Q: The target is an AbrB family transcriptional regulator from Oscillospiraceae.

Target sequence: MKHKIIDLTEPDNGCEGYQEGEEPTVTLTLDDGRRILVPDMTAYKMGWDTGAEISDEDIEKYTREA

Starting antibody Fv, numbered sequentially along each chain: VH: QVQLVQSGGGVVQPGRSLKLSCLASGYTFTNYKMNWVKQRPGRGLEWIGRINPNSGVIHYNQDFKDRFTISRDKSKNTLYLQMNSLRPEDTAVYYCARLRPPARGDWGQGTLVTVSS VL: DIQMTQSPSTLSASVGDRVTITCKASENIDFVLSWYQQKPGKAPKLLIYGADRLHTGVPSRFSGSGSGTDFTLTISSLQPDDFATYYCGQQNPYSSTFGQGTKVEVK

Predicted structure:
Amino acid sequence: MKHKIIDLTEPDNGCEGYQEGEEPTVTLTLDDGRRILVPDMTAYKMGWDTGAEISDEDIEKYTREA
Amino acid sequence: QVQLVQSGGGVVQPGRSLKLSCLASGYTFTNYKMNWVKQRPGRGLEWIGRINPNSGVIHYNQDFKDRFTISRDKSKNTLYLQMNSLRPEDTAVYYCARLRPPARGDWGQGTLVTVSS
Amino acid sequence: DIQMTQSPSTLSASVGDRVTITCKASENIDFVLSWYQQKPGKAPKLLIYGADRLHTGVPSRFSGSGSGTDFTLTISSLQPDDFATYYCGQQNPYSSTFGQGTKVEVK
């Protein structure tokens, strides 16, 4: 099953940002009301942005814990 | 439809200040980082800095950090560039832009600033 | 700071030519590289993001390739509308950097 991405939120990280080896994330807001964190580079590669779709398989595989 | 509408440019004397504006519409303003980019006549693009409109956190190109300040007003969906102690080499078109991949490509129309005695 | 170096600075070409522009990053930027087109008096326009992905509405004659430090923009058959200046740009969490530009002009 696929879900539409209705918005994307860039992270609030300041100068403490990401440490070396730490994985930057972005928040996807889905049409079913979920807000999920996925790796920024993966969202970039997959084209996950407003108006695109993400599958249940990809949600399970790539969602990160806050 | 995403729009970035710029204003605030003009001709000013060296040593003066100018504040540029960029009005955003068509998207959730606080969700996306915003950038200022400088382009001198006949020259390339030079990144000035980026602000997260939600938190107000800013990253600057060091060449601009001492005289230029980025800010925003969340209630007006407006991005600002405060330019102080202006010099002739600051003569340029200034763009606001959403540069965040994967599919961003929204640029304002540009604002001409001319610093001349 | 990551420096982006484009080659060539100026390129003379005819309609129908295959045009290749290169961009070299001073350090590994993975695939986080965009290409922009700019015409005089206009704002830059996004063509390619993620090194090889076409932005919406961009003609398929444009393509991008590369990863790491070496990237290429290709126009397979140059059209009259493609005479413009092209920039590469990188975006990391702390900064953005642009190449110096490549002007594609009529031969």
């Amino acid at each position: 099953m696929k879900h539409k991405i209705i918005d994307l939120t860039e992270p609030d990280n300041g100068c403490e940002g990401y440490q070396e080896g730490e994985e930057p994330t972005v928040t996807l807001t889905l049409d079913d009301g979920r807000r999920i964190l996925v790796p920024d580079m993966t969202a970039y590669k997959m084209g996950w942005d407003t108006g695109a779709e993400i599958s249940d398989e990809d949600i399970e595989k790539y969602t990160r814990e806050a | 439809q995403v729009q970035l509408v710029q204003s605030g440019g003009g001709v000013v004397q060296p040593g003066r200040s100018l504040k540029l504006s960029c009005l955003a519409s068509g998207y959730t303003f606080t969700n996306y980082k915003m950038n200022w980019v400088k382009q001198r006549p006949g020259r390339g693009l030079e990144w000035i800095g980026r602000i997260n409109p939600n938190s107000g956190v800013i990253h600057y190109n060091q060449d601009f950090k001492d005289r230029f300040t980025i800010s925003r007003d969340k209630s007006k969906n407006t991005l600002y560039l405060q330019m102080n102690s202006l010099r002739p080499e600051d003569t340029a078109v200034y763009y606001c832009a959403r540069l965040r991949p994967p599919a961003r490509g929204d640029w304002g129309q540009g604002t001409l600033v001319t610093v001349s005695s | 700071d990551i420096q982006m170096t484009q080659s060539p600075s100026t390129l003379s070409a005819s309609v129908g030519d295959r045009v290749t522009i290169t961009c070299k990053a001073s350090e590994n930027i993975d695939f986080v590289l965009s290409w922009y087109q700019q015409k005089p008096g206009k704002a830059p326009k996004l063509l390619i993001y993620g090194a090889d992905r076409l932005h919406t509405g961009v003609p398929s004659r444009f393509s991008g390739s590369g990863s790491g430090t070496d990237f290429t923009l290709t126009i397979s058959s140059l059209q009259p509308d493609d005479f413009a200046t092209y920039y590469c740009g990188q975006q990391n969490p702390y900064s953005s950097t642009f190449g110096q530009g490549t002007k594609v002009e009529v031969k």

A: All structures and binding outcomes here are computed predictions, not assay measurements.

Q: The first design is heavy-chain A103R + heavy-chain G105A + light-chain G50R. A103 grazes target D49, G105 has no lasting contact, and G50's backbone hydrogen-bonds to target Y44. Is predicted binding better, or not?

A: Better, by prediction, so this becomes the running best. R103 packs on target T50 and hydrogen-bonds to its backbone. R50 keeps the Y44 bond, packs on that ring and bonds to target K45's backbone, while A105 makes no steady contact. The pose shifts, costing heavy-chain T28 and N31 their bonds to target D7. The arginines' reach plausibly helps, though no edit is isolated.

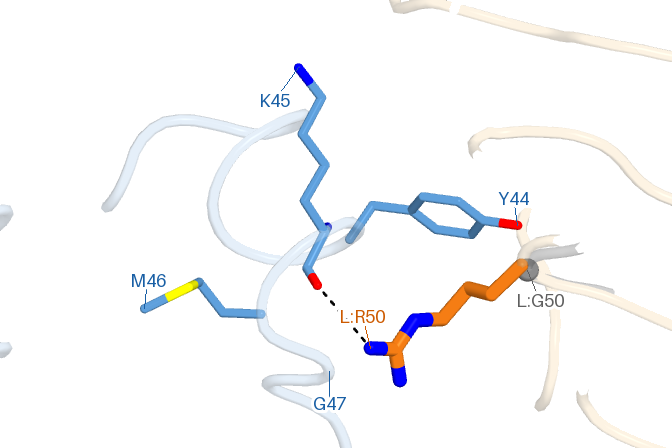
Light-chain G50R near target Y44 and K45, with the old binder laid onto the new pose: old side chain gray, new one orange, target residues blue. In every panel, a dashed line is a polar contact in that particular model; a bond that most other predictions lack is treated as absent in the text.

Q: Next is heavy-chain N31K + heavy-chain R104Y + light-chain N92Y. N31 packs on target T9 and pairs backbones with E10, R104 salt-bridges target D49, and N92 brushes target M41. Does this favour or disfavour binding in the model?

A: It strongly disfavours predicted binding, and no reliable pose emerges. Losing the salt bridge may matter, but the edits cannot be separated here.

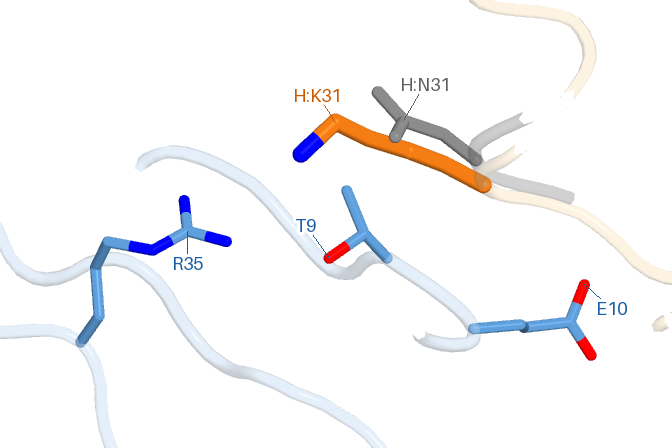
Heavy-chain N31K near target T9 and E10, laid onto the earlier pose.

Q: Heavy-chain N52, in CDR-H2, hydrogen-bonds to target P11's backbone. Which is predicted to bind more strongly, N52D or the running best?

A: The running best, by a wide predicted margin. The variant's placement is uncertain. Aspartate cannot donate a hydrogen bond as asparagine does, and its charge is probably unwelcome near target E10 and D12.

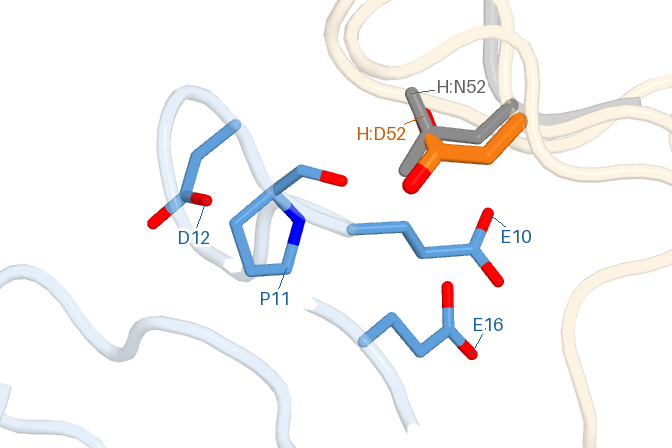
Heavy-chain N52D near target E10, P11 and D12, laid onto the earlier pose.

Q: Light-chain Y94, in CDR-L3, rests on target P24. What is the expected outcome of Y94Q?

A: Likely much impaired. Glutamine hardly reaches P24, and light-chain V32 loses its packing on target K45. An aromatic face suits a proline ring, and a flexible amide seems a poor substitute.

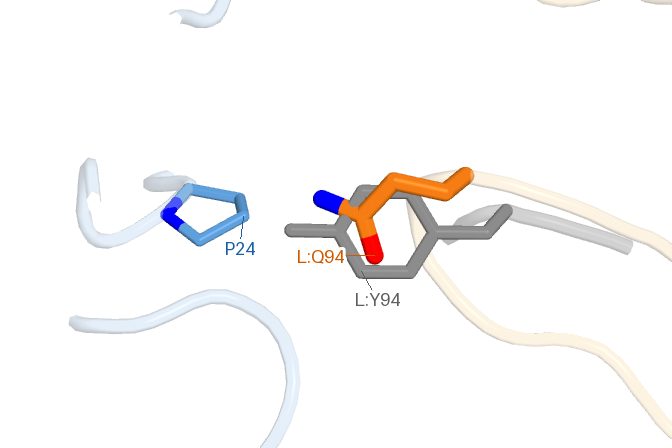
Light-chain Y94Q beside target P24.

Q: Would heavy-chain N31K alone be expected to raise or lower binding? The CDR-H1 asparagine lies against target T9 and bonds backbone to backbone with E10.

A: Lower it, according to the prediction. Lysine keeps both contacts, and heavy-chain R100 even gains a salt bridge to target E10, so the contacts don't explain the drop. It is milder than in the earlier combination, suggesting that heavy-chain R104Y, light-chain N92Y or both add harm there.

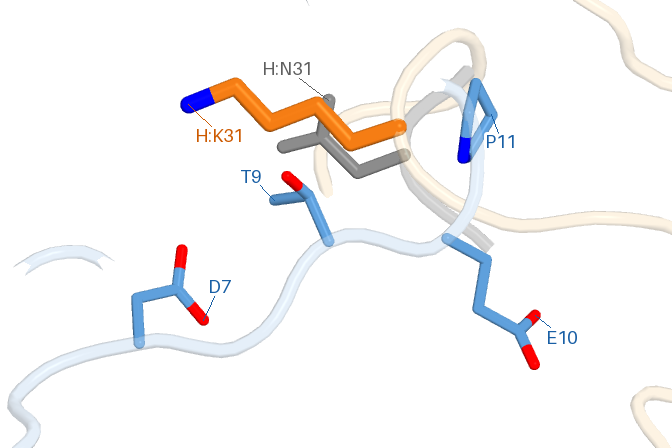
Heavy-chain N31K near target D7, T9 and E10.

Q: Heavy-chain S55 skims target D12, P101 packs on target Y44, and R103 holds target T50. What does heavy-chain S55G + P101I + R103E do to the computed strength of the complex?

A: It greatly weakens the modelled complex. I101 still packs on Y44, but G55 and E103 make no steady contact, and heavy-chain Y32 loses its bond to target D7. Reversing the charge near target D49 is a plausible cause, though the other edits may contribute.

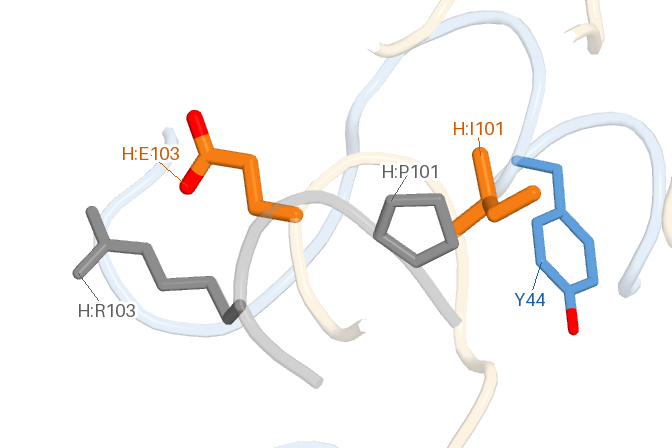
Heavy-chain R103E and P101I with target Y44, the old binder laid onto the new pose.

Q: Light-chain P93 nestles against target P24, D40 and M41. Is modelled binding better after P93N?

A: No, it is predicted to be far worse. Asparagine keeps only P24, the pose moves, and heavy-chain R103 lets go of target T50. Proline probably supplies both a compact nonpolar surface and a constraint on the shape of CDR-L3.

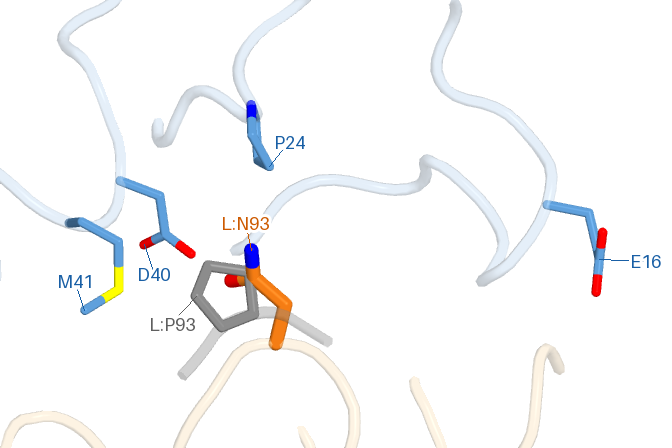
Light-chain P93N near target P24, D40 and M41.

Q: Light-chain N92 only just touches target M41. Is N92R expected to favour binding?

A: It heavily disfavours it in the prediction, which settles on no trustworthy pose. So faint a contact doesn't explain this. A larger side chain may crowd the site or disturb the loop, which would also fit the combination containing N92Y.

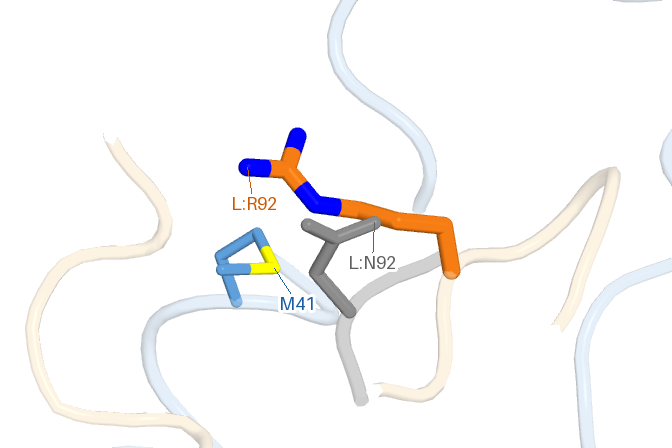
Light-chain N92R beside target M41.

Q: Light-chain Q91 also makes only glancing contact with target M41. How does Q91F rank against the running best?

A: The variant appears stronger in the prediction and becomes the running best. Phenylalanine packs on both M41 and Y44 of the target's helix, and heavy-chain R100 gains packing on target L8. The nonpolar ring likely fills a hydrophobic spot that glutamine leaves underused.

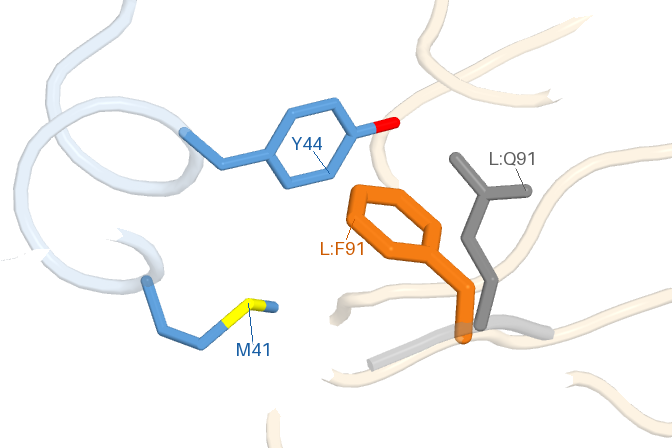
Light-chain Q91F with target M41 and Y44.

Q: Consider heavy-chain N52D + S55E + P102Q. N52 bonds to target P11's backbone, while S55 and P102 lightly touch target D12 and D49, respectively. What is the expected outcome?

A: Likely severely impaired, with no dependable pose. N52D is already very costly alone, and E55 would put more negative charge near D12. The effect of P102Q cannot be read separately.

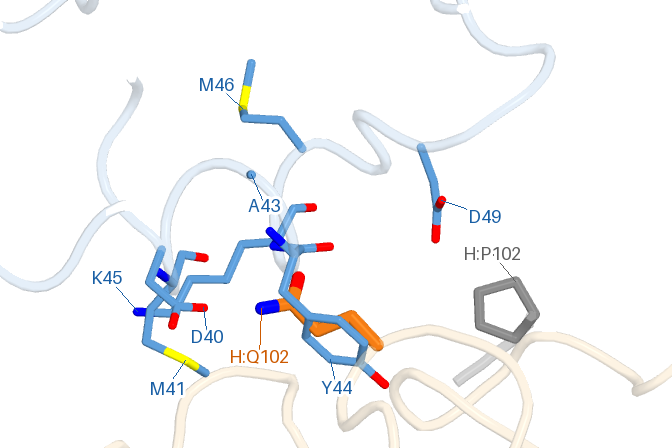
Heavy-chain P102Q near target Y44 and D49, laid onto the earlier pose.

Q: Would heavy-chain N52L + light-chain V32P + light-chain P93I be expected to raise or lower binding? N52 bonds to target P11, V32 packs on target M41, Y44 and K45, and P93 on target P24, D40 and M41.

A: It is predicted to lower it sharply. In a shifted pose, L52 trades the hydrogen bond for packing on target D12, P32 scarcely meets Y44, and I93 lies against target N13 and G17 instead. The weakened hold on the helix probably matters, though no single edit can be blamed.

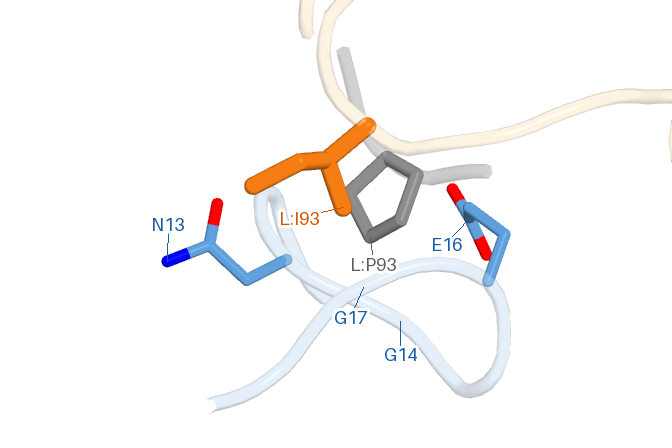
Light-chain P93I near target N13 and G17, with the old binder laid onto the new pose.

Q: Heavy-chain R104, in CDR-H3, forms a salt bridge with target D49. What does R104Q do to the complex?

A: It is predicted to weaken it greatly. Glutamine hydrogen-bonds to target E10 instead. Heavy-chain R100 picks up salt bridges to E10 and D49 but gives up target Y44 and the bond to D40's backbone. The charge at 104 may satisfy D49 and so leave R100 in place.

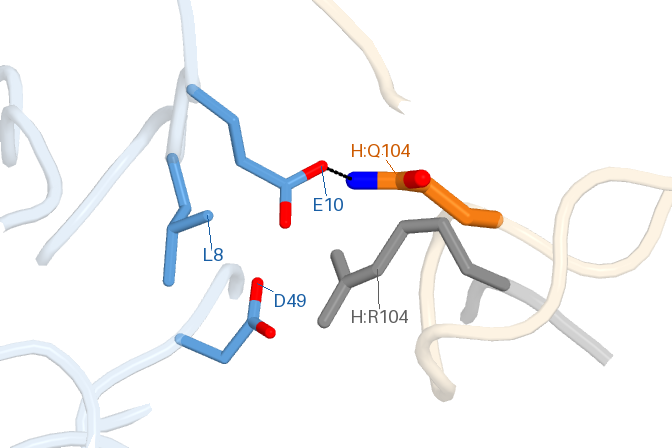
Heavy-chain R104Q near target L8, E10 and D49.

Q: Is predicted binding better after heavy-chain S55T + heavy-chain R104D + light-chain D30L? S55 grazes target D12, R104 pairs with target D49, and D30 packs against and salt-bridges target K45.

A: No, it is computed to be much worse, and the pose is unresolved. The edits remove the partners of both D49 and K45, and D104 may repel D49. That fits the R104Q result, but leaves the cost of D30L unknown.

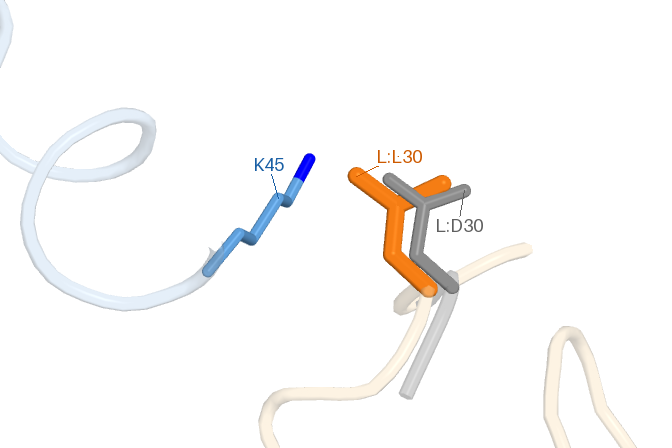
Light-chain D30L beside target K45, laid onto the earlier pose.

Q: Now take heavy-chain N52Q + light-chain R50P + light-chain F91Y. N52 bonds to target P11's backbone, R50 packs on target Y44 and K45, and F91 on target M41 and Y44. Is binding predicted to be favoured?

A: It is strongly disfavoured in the model, and the pose changes. Q52 packs on target D12 and bonds to N13's backbone, P50 keeps only Y44, and Y91 leaves the helix to hydrogen-bond with target E10. These polar contacts apparently cannot replace the lost ones, though each edit's share is unclear.

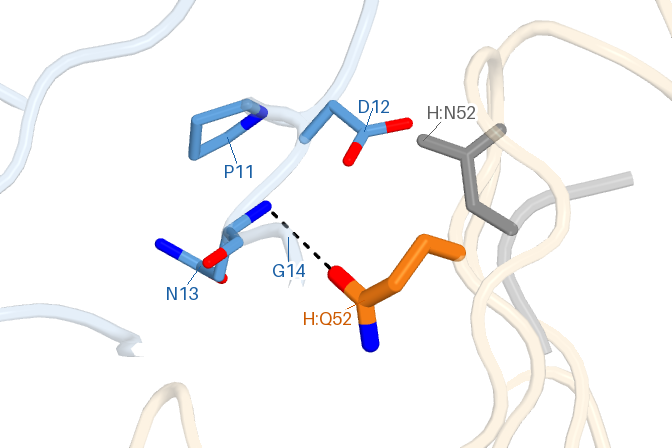
Heavy-chain N52Q near target P11, D12 and N13, with the old binder laid onto the new pose.

Q: Rank heavy-chain R100Y + light-chain F91L + light-chain Y94W against the running best. R100 packs on target L8 and Y44 and grips D40 by a salt bridge and a backbone bond. F91 covers target M41 and Y44, and Y94 meets target P24.

A: The running best is predicted to bind far more strongly. Y100 packs broadly, adding target E10 and V26, and hydrogen-bonds to D40, but cannot form a salt bridge. L91 keeps only M41, while W94 adds target E23. Wider contact perhaps fails to repay the lost charge pair and ring packing.

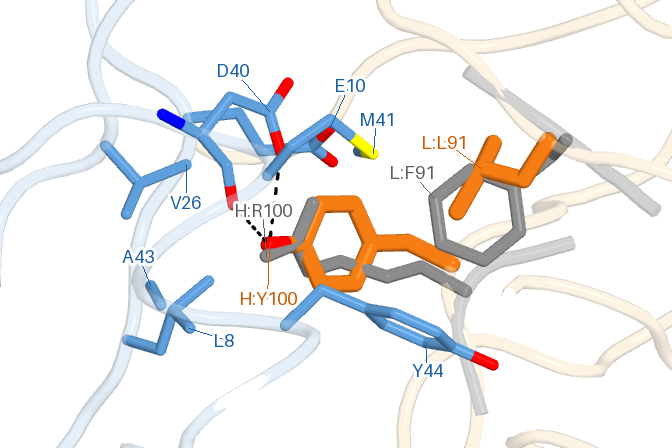
Heavy-chain R100Y and light-chain F91L near target D40, M41 and Y44.

Q: What is expected of heavy-chain R103G + heavy-chain R104Q + light-chain V32T? R103 holds target T50, R104 pairs with target D49, and V32 packs on target M41, Y44 and K45.

A: Binding is predicted to be impaired. G103 only skims D49 and T50, Q104 again bonds to target E10, and T32 packs on and hydrogen-bonds to Y44 but loses M41 and K45. Losing the arginines probably hurts, yet the drop is smaller than for R104Q alone, which the contacts don't clearly explain.

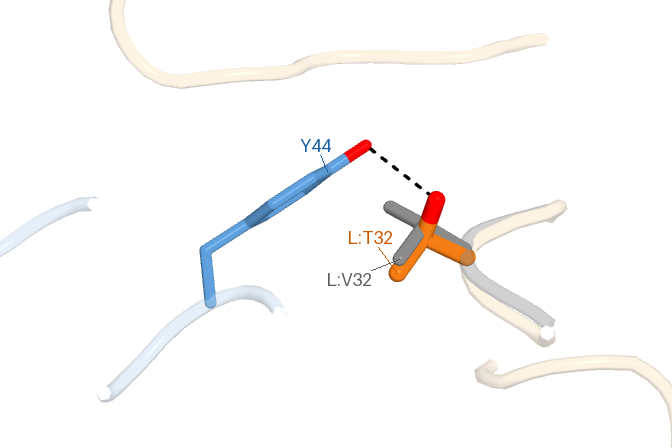
Light-chain V32T beside target Y44, with the old binder laid onto the new pose.

Q: Heavy-chain R103 packs on target T50 and bonds to its backbone. Would R103Q be expected to raise or lower binding?

A: Lower it, by prediction. Glutamine hardly contacts T50, and heavy-chain Y32 loses its bonds to target D7 and L8, despite new salt bridges elsewhere. Arginine's length and charge seem to suit this spot, consistent with the glutamate and glycine designs.

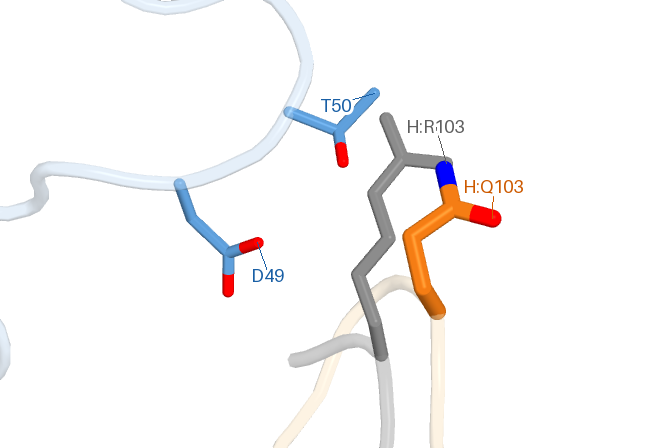
Heavy-chain R103Q near target D49 and T50.

Q: Which design is best overall?

A: It is the one carrying heavy-chain A103R + heavy-chain G105A + light-chain G50R + light-chain Q91F. It is predicted to bind far better than the start, with a confidently modelled interface.

Final sequence: VH: QVQLVQSGGGVVQPGRSLKLSCLASGYTFTNYKMNWVKQRPGRGLEWIGRINPNSGVIHYNQDFKDRFTISRDKSKNTLYLQMNSLRPEDTAVYYCARLRPPRRADWGQGTLVTVSS VL: DIQMTQSPSTLSASVGDRVTITCKASENIDFVLSWYQQKPGKAPKLLIYRADRLHTGVPSRFSGSGSGTDFTLTISSLQPDDFATYYCGQFNPYSSTFGQGTKVEVK

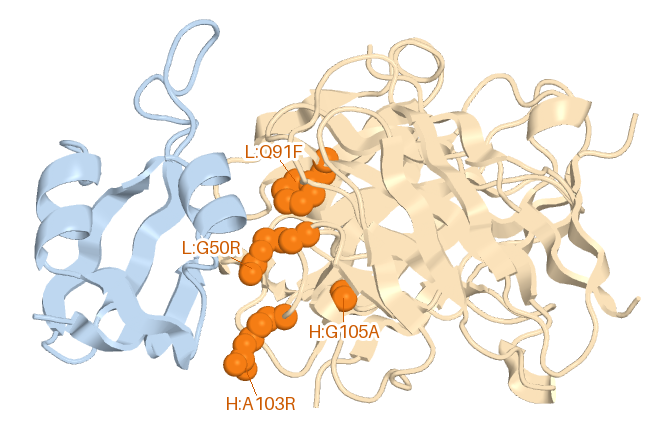
The whole final complex, with the target pale blue, the binder pale orange and side chains that differ from the start as orange spheres.

Q: What does this target want from a binder?

A: The predictions favour arginines in CDR-H3: heavy-chain R100 at target D40, R103 at T50 and R104 at D49, with single edits supporting the last two. They also favour packing around the target's M41, Y44 and K45, from nonpolar light-chain F91, V32 and P93, flanked by R50 and by D30's salt bridge. Light-chain Y94 offers an aromatic face to target P24. Along target D7 to P11, heavy-chain N31, Y32, K33 and N52 supply hydrogen bonds, with asparagine preferred at 31 and 52.

The predictions argue against acidic side chains facing target D12 or D49, polar replacements at light-chain 93 and 94, and bulk at light-chain 92. Added contacts rarely seem to compensate when these anchors are lost.